# Reading a Nanobody Interface on Signal Peptidase I

A phenylalanine on a strand, with an arginine two residues before it and a glutamate just after: that is the most distinctive feature of the site we study today. Grease and both signs of charge lie side by side, and a binder must satisfy all of them.

The target is signal peptidase I from the Parcubacteria group, possibly one domain of it. Enzymes of this family cut signal peptides from exported proteins. The binder is a nanobody. Structures and verdicts alike are computed here, not measured.

Target sequence: MFFPIARFVVDGKSMQPTFQEGEHLLINKLLYKIKKPQKGDIIVLRDPRDKQRLLLKRVFEIQKDKLEVISDNIDGNDSRTFGPVNIESVVGKVFFRY

Starting nanobody: EVQLVESGGGLVQPGGSLRLSCAASDYTGSSPHVGWYRQAPGKGREFVAAIFGETDRKYADSVKGRFTISRDNSKNTVYLQMNSLRAEDTAVYYCAAVIRLPRPGYYWGQGTQVTVSS

In silico complex, binder last:
Amino acid sequence: MFFPIARFVVDGKSMQPTFQEGEHLLINKLLYKIKKPQKGDIIVLRDPRDKQRLLLKRVFEIQKDKLEVISDNIDGNDSRTFGPVNIESVVGKVFFRY
Amino acid sequence: EVQLVESGGGLVQPGGSLRLSCAASDYTGSSPHVGWYRQAPGKGREFVAAIFGETDRKYADSVKGRFTISRDNSKNTVYLQMNSLRAEDTAVYYCAAVIRLPRPGYYWGQGTQVTVSS
């Protein structure tokens, strides 16, 4: 059964100072089935290097069927390291912190 | 080739104000990620303020209420208004921005010195 909302616990420092480790987020899994990601969206995606891992990143640029994603933390790993990601790897958009 | 140039640093008394500027030399678009970092002698570089995703402004706790980051897209310039300066704000201030050329990367300026001293 498809659930339109998921929970995500921030793991690591890659989105500091925007999110701190251990914060709880809600993810809209349905939105990107209806519309394309936009610059500035904060998203959860599958790690292109390890599909078992989830990453929390911000959309920096949109290129056809790929996204460039950037950590808010300058020291984070993101598309500077692993390049653009397929839109299909996106789990959803962050819409709430609780 | 993109160069970031900081300006506006200097010597100021405690309680005073300075406005730092960061301009890109040959970049005509706006960066969605741009910010200010500082480094005091003998310390690591620390986050000060940034604009993420074009509109999301974040500040270090130590500067909230005193510093304001802003952007003028017509000039490709980002500003840091620094009010109520303290001795602890003394540092070299660096601008950094994410610019896509041809892949995303952080570009840094050379820094501008801010000294807060009686």

Numbers run sequentially along each chain, not by an antibody scheme. The phenylalanine is Phe60, flanked by Arg58 and Glu61. In the starting design, binder Pro32 and His33 (CDR1) and Val98 and Arg100 (CDR3) touch Phe60 or its surroundings, while Phe52 and Asp56 (CDR2) meet Arg58. Each design below is compared with the incumbent, the best so far.

## p.Pro32Asp/p.Phe52Tyr/p.Pro104Leu

Q: Classify the effect of p.Pro32Asp/p.Phe52Tyr/p.Pro104Leu on binding to the target: increased, decreased, or unchanged?

A: Increased, by prediction, and all three substitutions carry forward. In CDR1, Pro32 rested on Phe60; Asp32 instead forms a salt bridge with target Lys39. In CDR2, Tyr52 keeps Phe52's contacts with Pro17, Arg58 and Asp72 and adds a hydrogen bond to the backbone of Asp72. In CDR3, Pro104 made only slight contact, whereas Leu104 covers Phe60, Glu68, Ile70, Ser79 and Arg80. His33 loses its hydrogen bond to Asp72. The new charge pairing and greasy contact plausibly outweigh that loss, though the three shares cannot be separated.

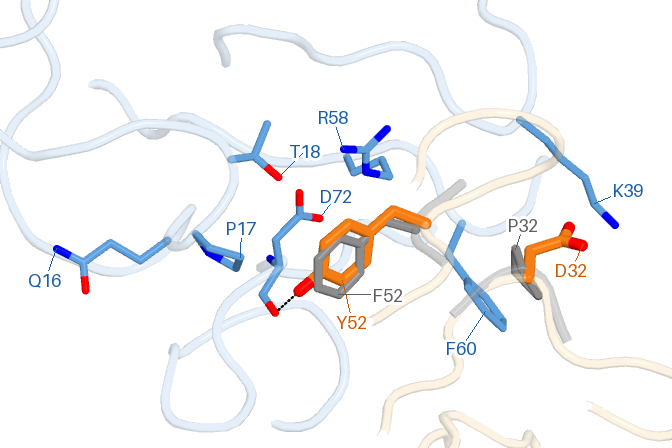
Close-up of p.Phe52Tyr and p.Pro32Asp, with old side chains gray, new ones orange and target residues, including Lys39, Arg58 and Asp72, blue. Each close-up shows one of several predicted models, with close polar atoms joined by dashes; the text counts only contacts that most of the models share.

## p.Asp32Leu/p.Tyr52Ser/p.Gly105Arg

Q: Hypothetically, would p.Asp32Leu/p.Tyr52Ser/p.Gly105Arg make this binder worse at binding the target or better?

A: Much worse, the model predicts, so the incumbent stays. No trustworthy placement emerges, and the new contacts are unknown. At stake were Asp32's salt bridge with Lys39 and Tyr52's contacts with Pro17, Arg58 and Asp72. Leucine cannot pair with a lysine, and serine is far smaller than tyrosine, which may be part of the reason. Arg105 also brings positive charge near target Arg80.

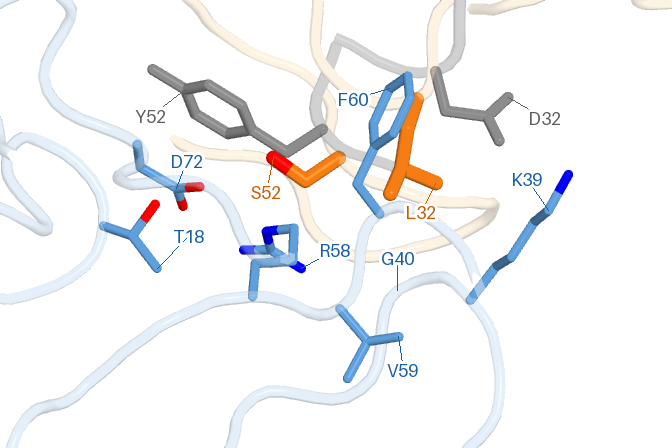
Close-up of p.Tyr52Ser and p.Asp32Leu near target Lys39, Arg58 and Asp72.

## p.Asp32Leu/p.Tyr52Leu/p.Leu104Pro

Q: Predict the direction in which p.Asp32Leu/p.Tyr52Leu/p.Leu104Pro shifts affinity for the target.

A: Sharply downward; affinity likely drops, and the incumbent stands. Again the model cannot settle the binder on the target. Leu52 keeps some grease but loses the aromatic ring and the hydroxyl, Leu32 gives up the charge facing Lys39, and Pro104 replaces the leucine that lay across Phe60 and Ile70. The likely cause is a combined loss of charge and shape; no single substitution can be blamed.

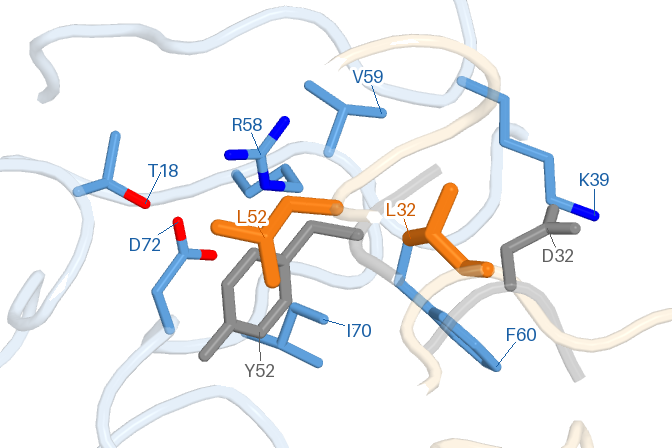
Close-up of p.Tyr52Leu and p.Asp32Leu near target Lys39, Arg58, Phe60 and Asp72.

## p.Asp32Ala/p.Lys58Ser/p.Leu104Ala

Q: Can you tell me whether p.Asp32Ala/p.Lys58Ser/p.Leu104Ala improves or worsens binding to the target?

A: It worsens it greatly, according to the prediction, and nothing is carried forward. All three side chains shrink. Asp32 held Lys39, Lys58 in CDR2 lay against Pro17 and Thr18, and Leu104 spanned Phe60 to Arg80. No reliable pose shows what remains. Alanine and serine probably offer too little surface to replace those contacts.

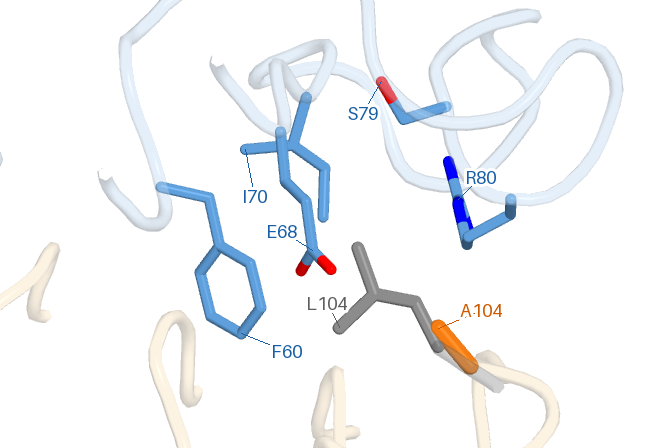
Close-up of p.Leu104Ala near target Phe60, Ile70 and Arg80.

## p.His33Thr/p.Arg100Tyr/p.Tyr106Ala

Q: Would you classify the effect of p.His33Thr/p.Arg100Tyr/p.Tyr106Ala on binding as increased, decreased, or unchanged?

A: Strongly decreased, by prediction; the incumbent holds. His33 had covered Phe60 and Ile70, Arg100 had paired with target Glu68, and Tyr106, late in CDR3, had rested on Ile74 and Arg80. The model offers no dependable position for the variant. An inference: tyrosine cannot replace arginine's charge opposite Glu68, and Ala106 gives up a large aromatic surface.

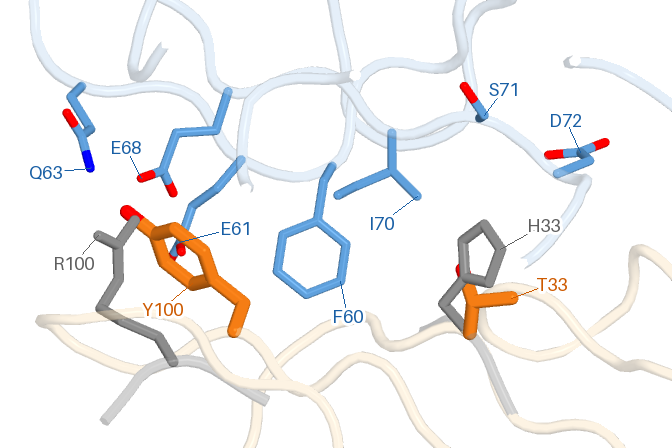
Close-up of p.His33Thr and p.Arg100Tyr, the variant laid onto the earlier design's pose, with target Phe60, Glu68 and Ile70.

## p.Asp32Val/p.Tyr52Lys/p.Leu104Asp

Q: Hypothetically, is this binder better or worse at binding the target with p.Asp32Val/p.Tyr52Lys/p.Leu104Asp?

A: Far worse, as modelled, and the incumbent is unchanged. Val32 cannot pair with Lys39. Lys52 puts a positive charge where the tyrosine met Arg58, and Asp104 puts a negative one where leucine met Phe60, Ile70 and nearby Glu68. Like charges facing each other may well contribute, but without a credible pose this remains an inference.

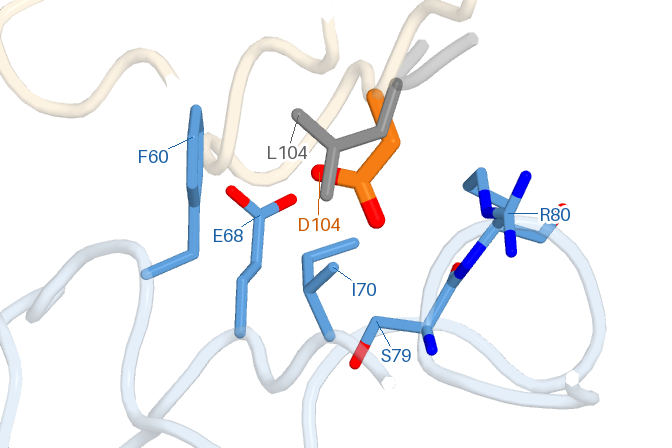
Close-up of p.Leu104Asp, the variant laid onto the earlier design's pose, with target Phe60, Glu68 and Ile70.

## p.Tyr52Arg/p.Ala96Phe/p.Gly105Arg

Q: In which direction does p.Tyr52Arg/p.Ala96Phe/p.Gly105Arg shift predicted affinity for the target?

A: Downward, and by a large margin; the incumbent stays. This time there is a pose to inspect, and it differs from the incumbent's. Arg52 still hydrogen-bonds to the backbone of Asp72 but now lies against Ile74, leaving Pro17 and Arg58. Phe96, in CDR3, gains Ile70 and Arg80, while Arg105 finds no lasting partner. Perhaps Arg52 avoids the like charge of Arg58; the bulk of Phe96 could equally have shifted the binder.

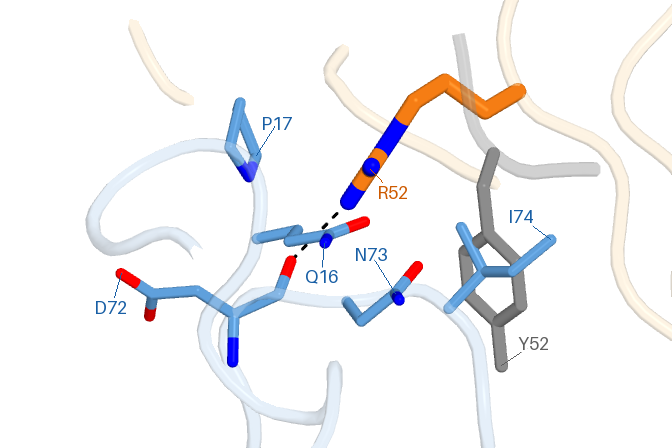
Close-up of p.Tyr52Arg, the old binder laid onto the new pose, with target Pro17, Asp72 and Ile74.

## p.His33Arg/p.Tyr52Arg/p.Leu104Arg

Q: Can you tell me whether p.His33Arg/p.Tyr52Arg/p.Leu104Arg improves or worsens binding to the target?

A: Worsens it, and heavily, in the model's estimate; no substitution is kept. Three arginines replace side chains that touched Phe60, Ile70, Pro17, Arg58 and Arg80. The site has acidic residues, but these positions also face grease and target arginines. Charge repulsion is a reasonable suspect, although the binder's placement is too uncertain to confirm it.

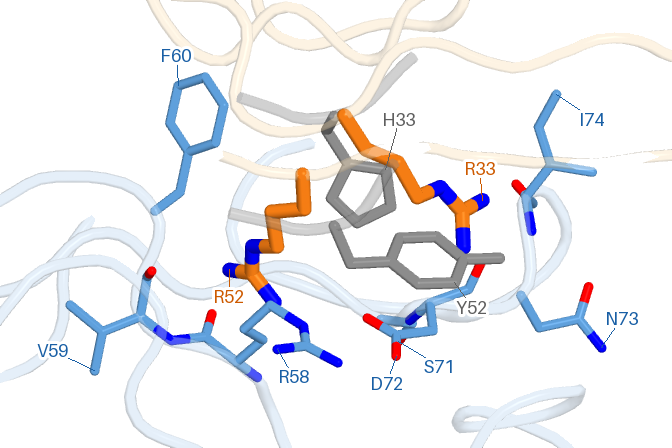
Close-up of p.His33Arg and p.Tyr52Arg, the variant laid onto the earlier design's pose, with target Arg58, Phe60 and Asp72.

## p.Asp56Tyr/p.Val98Ile/p.Arg100His

Q: How would you classify the effect of p.Asp56Tyr/p.Val98Ile/p.Arg100His on binding: increased, decreased, or unchanged?

A: Decreased, severely, by prediction, and the incumbent remains. Asp56 in CDR2 had a salt bridge with Arg58, Arg100 had one with Glu68, and Val98 touched Phe60 and Ile70. Tyr56 certainly removes the first charge pairing, which may matter. With no pose to trust, the effects of the slightly larger Ile98 and of His100 stay hidden.

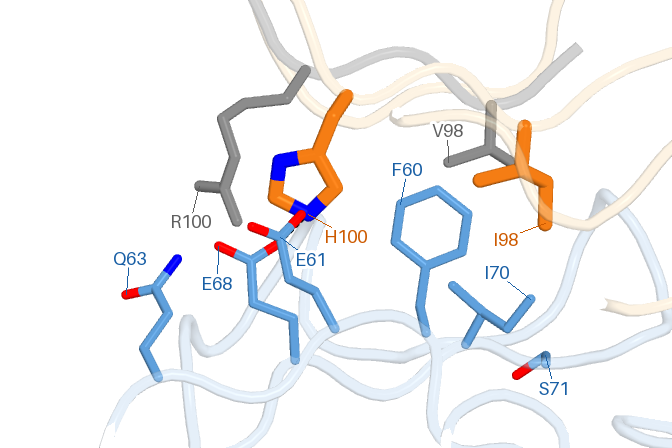
Close-up of p.Arg100His and p.Val98Ile near target Phe60, Glu61, Glu68 and Ile70.

## p.His33Asn/p.Val98Ala/p.Gly105Ser

Q: Hypothetically, would p.His33Asn/p.Val98Ala/p.Gly105Ser make this binder worse at binding the target or better?

A: Better, the prediction says, and all three become part of the incumbent. The direct contacts do not obviously explain why. Asn33 and Ala98 make only light contact where His33 and Val98 had rested firmly on Phe60 and Ile70, and Ser105 stays at the edge of Arg80. Elsewhere, Asp32 now also lies against Lys39 and Phe60, and Tyr106 reaches Ile70, while Leu104 leaves Glu68. Smaller side chains may let their neighbors settle closer.

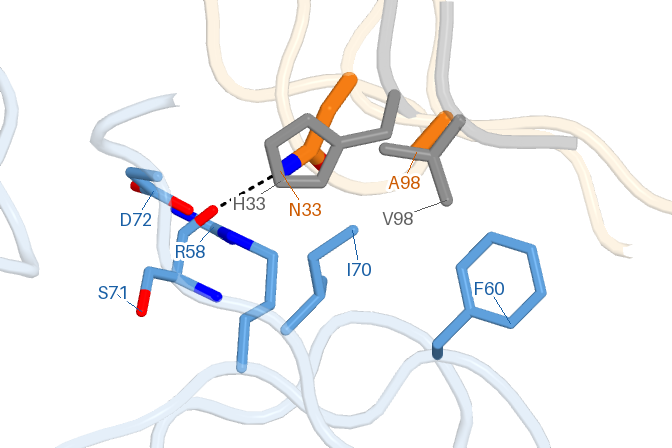
Close-up of p.His33Asn and p.Val98Ala near target Arg58, Phe60, Ile70 and Asp72.

## p.Tyr52Phe/p.Ile99Tyr/p.Arg100His

Q: Predict the direction in which p.Tyr52Phe/p.Ile99Tyr/p.Arg100His shifts affinity for the target.

A: Upward; affinity likely rises, and the three substitutions are carried forward. Phe52 loses the hydrogen bond to Asp72 but keeps its contacts with Pro17, Arg58 and Asp72. His100 exchanges salt bridges with Glu61 and Glu68 for hydrogen bonds to Glu61 and Gln63, plus contact with Glu68. Tyr99 grazes Phe60. Asn33 now rests on Phe60 and Ile70, and Ala98 on Phe60. The fuller cover over Phe60 may account for the gain, but the substitutions arrived together.

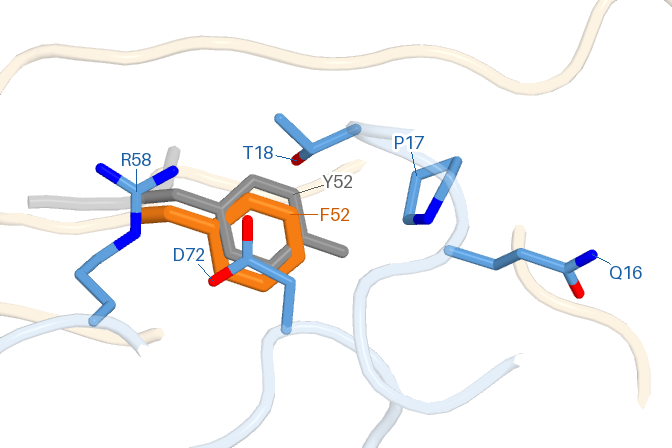
Close-up of p.Tyr52Phe near target Pro17, Thr18, Arg58 and Asp72.

## p.Phe52Leu/p.Gly53Asp/p.Lys58Arg

Q: Can you say whether p.Phe52Leu/p.Gly53Asp/p.Lys58Arg improves or worsens binding to the target?

A: Worsens it, by a wide margin in the prediction; the incumbent stays. All three lie in CDR2. Leu52 lacks the ring that met Pro17 and Arg58, Asp53 adds bulk and charge where glycine just brushed Gly40 and Arg58, and Arg58 of the binder replaces the lysine beside Pro17 and Thr18. The lost ring is a plausible factor, but the model gives no firm pose to test that idea.

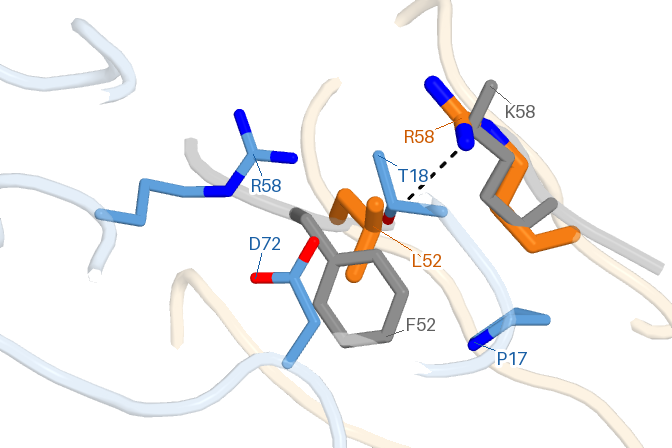
Close-up of p.Phe52Leu and p.Lys58Arg near target Pro17, Thr18, Arg58 and Asp72.

## p.Asn33Lys/p.Phe52Asn/p.Tyr106Ile

Q: Is the effect of p.Asn33Lys/p.Phe52Asn/p.Tyr106Ile on binding to the target increased, decreased, or unchanged?

A: Decreased, very markedly, by prediction, with the incumbent retained. Two aromatic side chains go at once: Phe52, which met Pro17, Arg58 and Asp72, and Tyr106, which met Ile70, Ile74 and Arg80. Lys33 also adds positive charge near Arg58. Losing both rings probably hurts, yet the binder's position is unresolved and the shares are unknown.

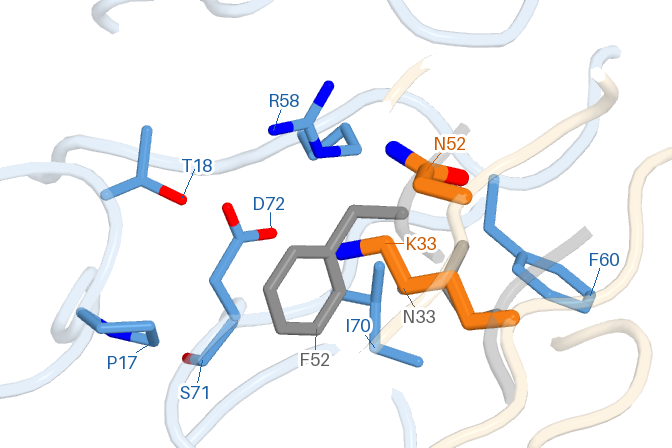
Close-up of p.Asn33Lys and p.Phe52Asn, the variant laid onto the earlier design's pose, with target Pro17, Arg58, Phe60 and Asp72.

## p.Ser31Tyr/p.Asn33Val/p.Ala98Met

Q: Hypothetically, does p.Ser31Tyr/p.Asn33Val/p.Ala98Met leave this binder worse at binding the target, or better?

A: Much worse, on the model's reckoning, so nothing changes in the incumbent. Ser31 in CDR1 only skimmed Phe60, while Asn33 and Ala98 rested on it. Added grease might seem welcome beside a phenylalanine, but Tyr31 and Met98 are also much larger. Crowding is a fair inference; no convincing pose is available to show it.

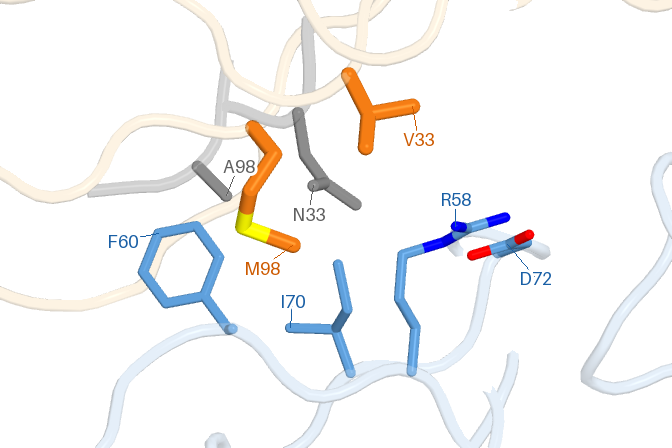
Close-up of p.Ala98Met and p.Asn33Val near target Arg58, Phe60 and Ile70.

## p.Asp32Tyr/p.His100Arg/p.Leu104Pro

Q: Which way does p.Asp32Tyr/p.His100Arg/p.Leu104Pro shift affinity for the target?

A: Downward, steeply, as predicted; the incumbent stands. Yet the modelled contacts look rich. Tyr32 hydrogen-bonds to the backbone of Gly40 and Val59 and covers Arg58, Phe60 and Ile70; Arg100 regains a salt bridge with Glu68. Against that, Asp32's pairing with Lys39 is gone, Pro104 no longer reaches Ile70, Ser79 or Arg80, and Asn33 and Ala98 lose Phe60. These losses may dominate, but the contacts alone do not explain so large a drop.

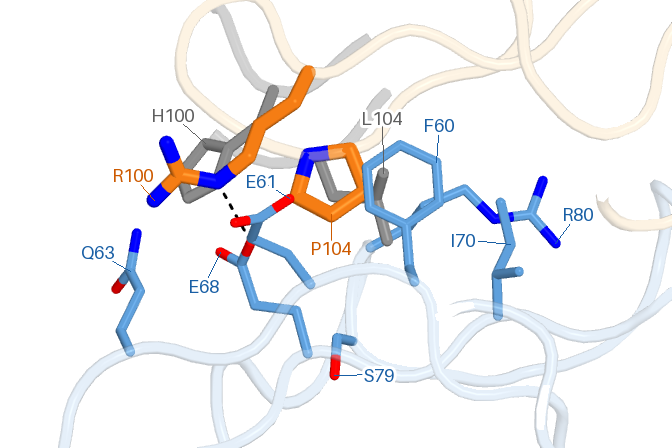
Close-up of p.Leu104Pro and p.His100Arg near target Phe60, Glu68, Ile70 and Arg80.

## p.Asn33Lys/p.Asp56Tyr/p.Tyr99Gln

Q: Can you tell me whether p.Asn33Lys/p.Asp56Tyr/p.Tyr99Gln improves or worsens binding to the target?

A: It worsens it substantially, by prediction, and the incumbent is kept. Lys33 still rests on Phe60 and Ile70, and Gln99 still grazes Phe60. The clearer change is in CDR2: Tyr56 gains a hydrogen bond to Thr18 but gives up Asp56's salt bridge with Arg58. Nearby, Phe52 leaves Pro17 and Asp72, and Lys58 leaves Thr18. Losing the negative charge opposite Arg58 may loosen this loop.

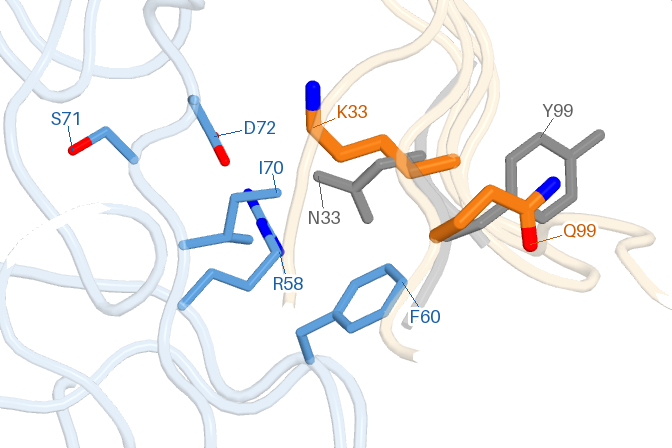
Close-up of p.Asn33Lys and p.Tyr99Gln near target Arg58, Phe60, Ile70 and Asp72.

## p.Phe52His/p.Leu104Ile/p.Ser105Arg

Q: Classify what p.Phe52His/p.Leu104Ile/p.Ser105Arg does to binding: increased, decreased, or unchanged?

A: Decreased, and strongly so in the prediction; the incumbent holds. His52 keeps Arg58 and Asp72 but loses Pro17. Ile104 keeps Phe60 and Arg80 and gains Glu68, but misses Ile70 and Ser79. Arg105 has no steady partner, and Asn33 loses Ile70. A more polar ring at 52 and like charge near Arg80 could both contribute.

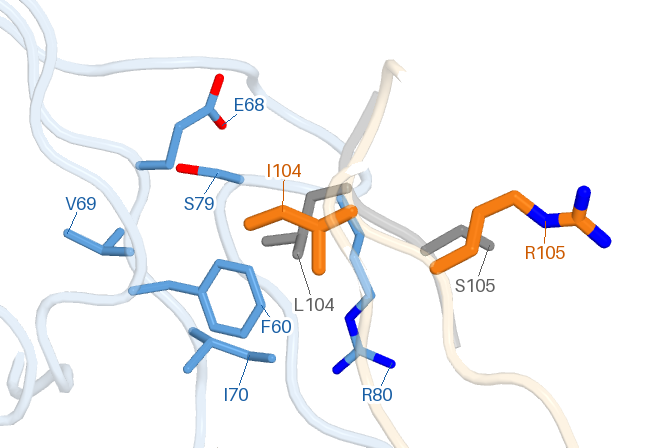
Close-up of p.Leu104Ile and p.Ser105Arg near target Phe60, Glu68, Ile70 and Arg80.

## p.Phe52Leu/p.Gly53Ser/p.Asp56Phe

Q: Hypothetically, would p.Phe52Leu/p.Gly53Ser/p.Asp56Phe make this binder better or worse at binding the target?

A: Worse, by a large predicted margin, and the incumbent is untouched. Leu52 touches Asp72, and its backbone hydrogen-bonds to Arg58, but the contact with Pro17 is lost. Phe56 rests on Thr18 without Asp56's salt bridge to Arg58. Ser53 changes little locally. Farther off, Asp32 loses Lys39 and Asn33 loses Ile70. The missing ring and charge at CDR2 are the likeliest reasons.

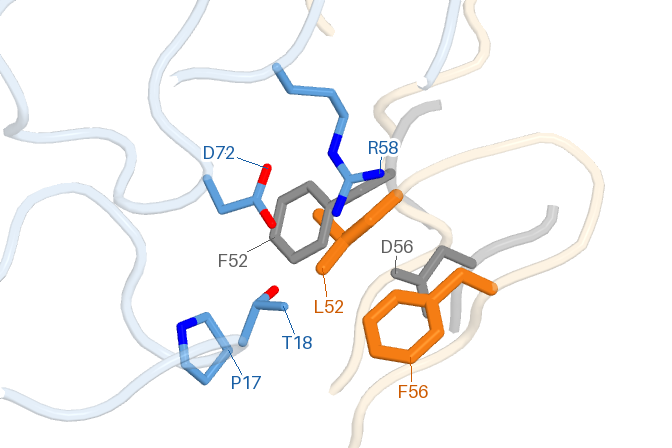
Close-up of p.Phe52Leu and p.Asp56Phe near target Pro17, Thr18, Arg58 and Asp72.

## The overall best

The best design is the incumbent set by p.Tyr52Phe/p.Ile99Tyr/p.Arg100His, predicted to bind far better than the start. It differs there at seven positions, since residue 52 has returned to phenylalanine.

Final nanobody: EVQLVESGGGLVQPGGSLRLSCAASDYTGSSDNVGWYRQAPGKGREFVAAIFGETDRKYADSVKGRFTISRDNSKNTVYLQMNSLRAEDTAVYYCAAAYHLPRLSYYWGQGTQVTVSS

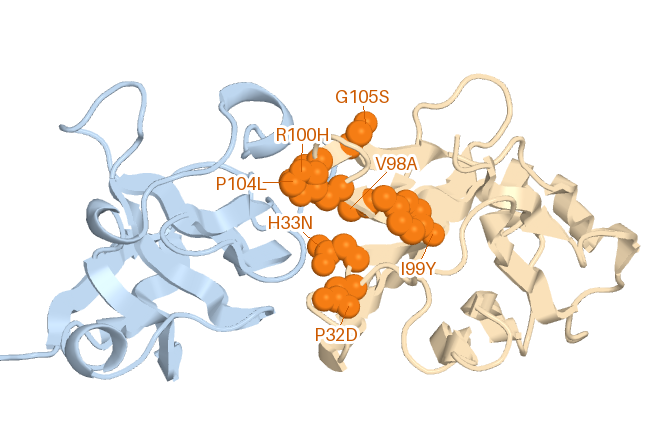
The whole final complex, target pale blue and binder pale orange, with side chains that differ from the start as orange spheres.

## What this target wants from a binder

Around Arg58, the predictions favor an aromatic residue at binder position 52: Phe and Tyr both appear in improved designs, while Leu, Ser, Asn, His, Lys and Arg appear only in weaker ones. They also favor a negative charge at 56, where Tyr and Phe did poorly, and at 32, where Asp meets Lys39. Lys58 looks worth keeping beside Pro17 and Thr18.

Around Phe60 and Ile70, they favor compact side chains at 33 and 98, best served so far by Asn and Ala, and leucine at 104, which reaches from Phe60 to Arg80. Tyr106 adds aromatic cover over Ile70 and Ile74. Near Glu61, Gln63 and Glu68, position 100 suits a polar side chain that can hydrogen-bond: His is in the best design, though it also appeared in a poor one, and Arg served earlier incumbents.

What to avoid, on these predictions, is added positive charge at 33, 52, 104 or 105, near the target's arginines, and extra bulk at 98. Substitutions always came in threes, so each lesson is a lead to test singly, not a settled rule.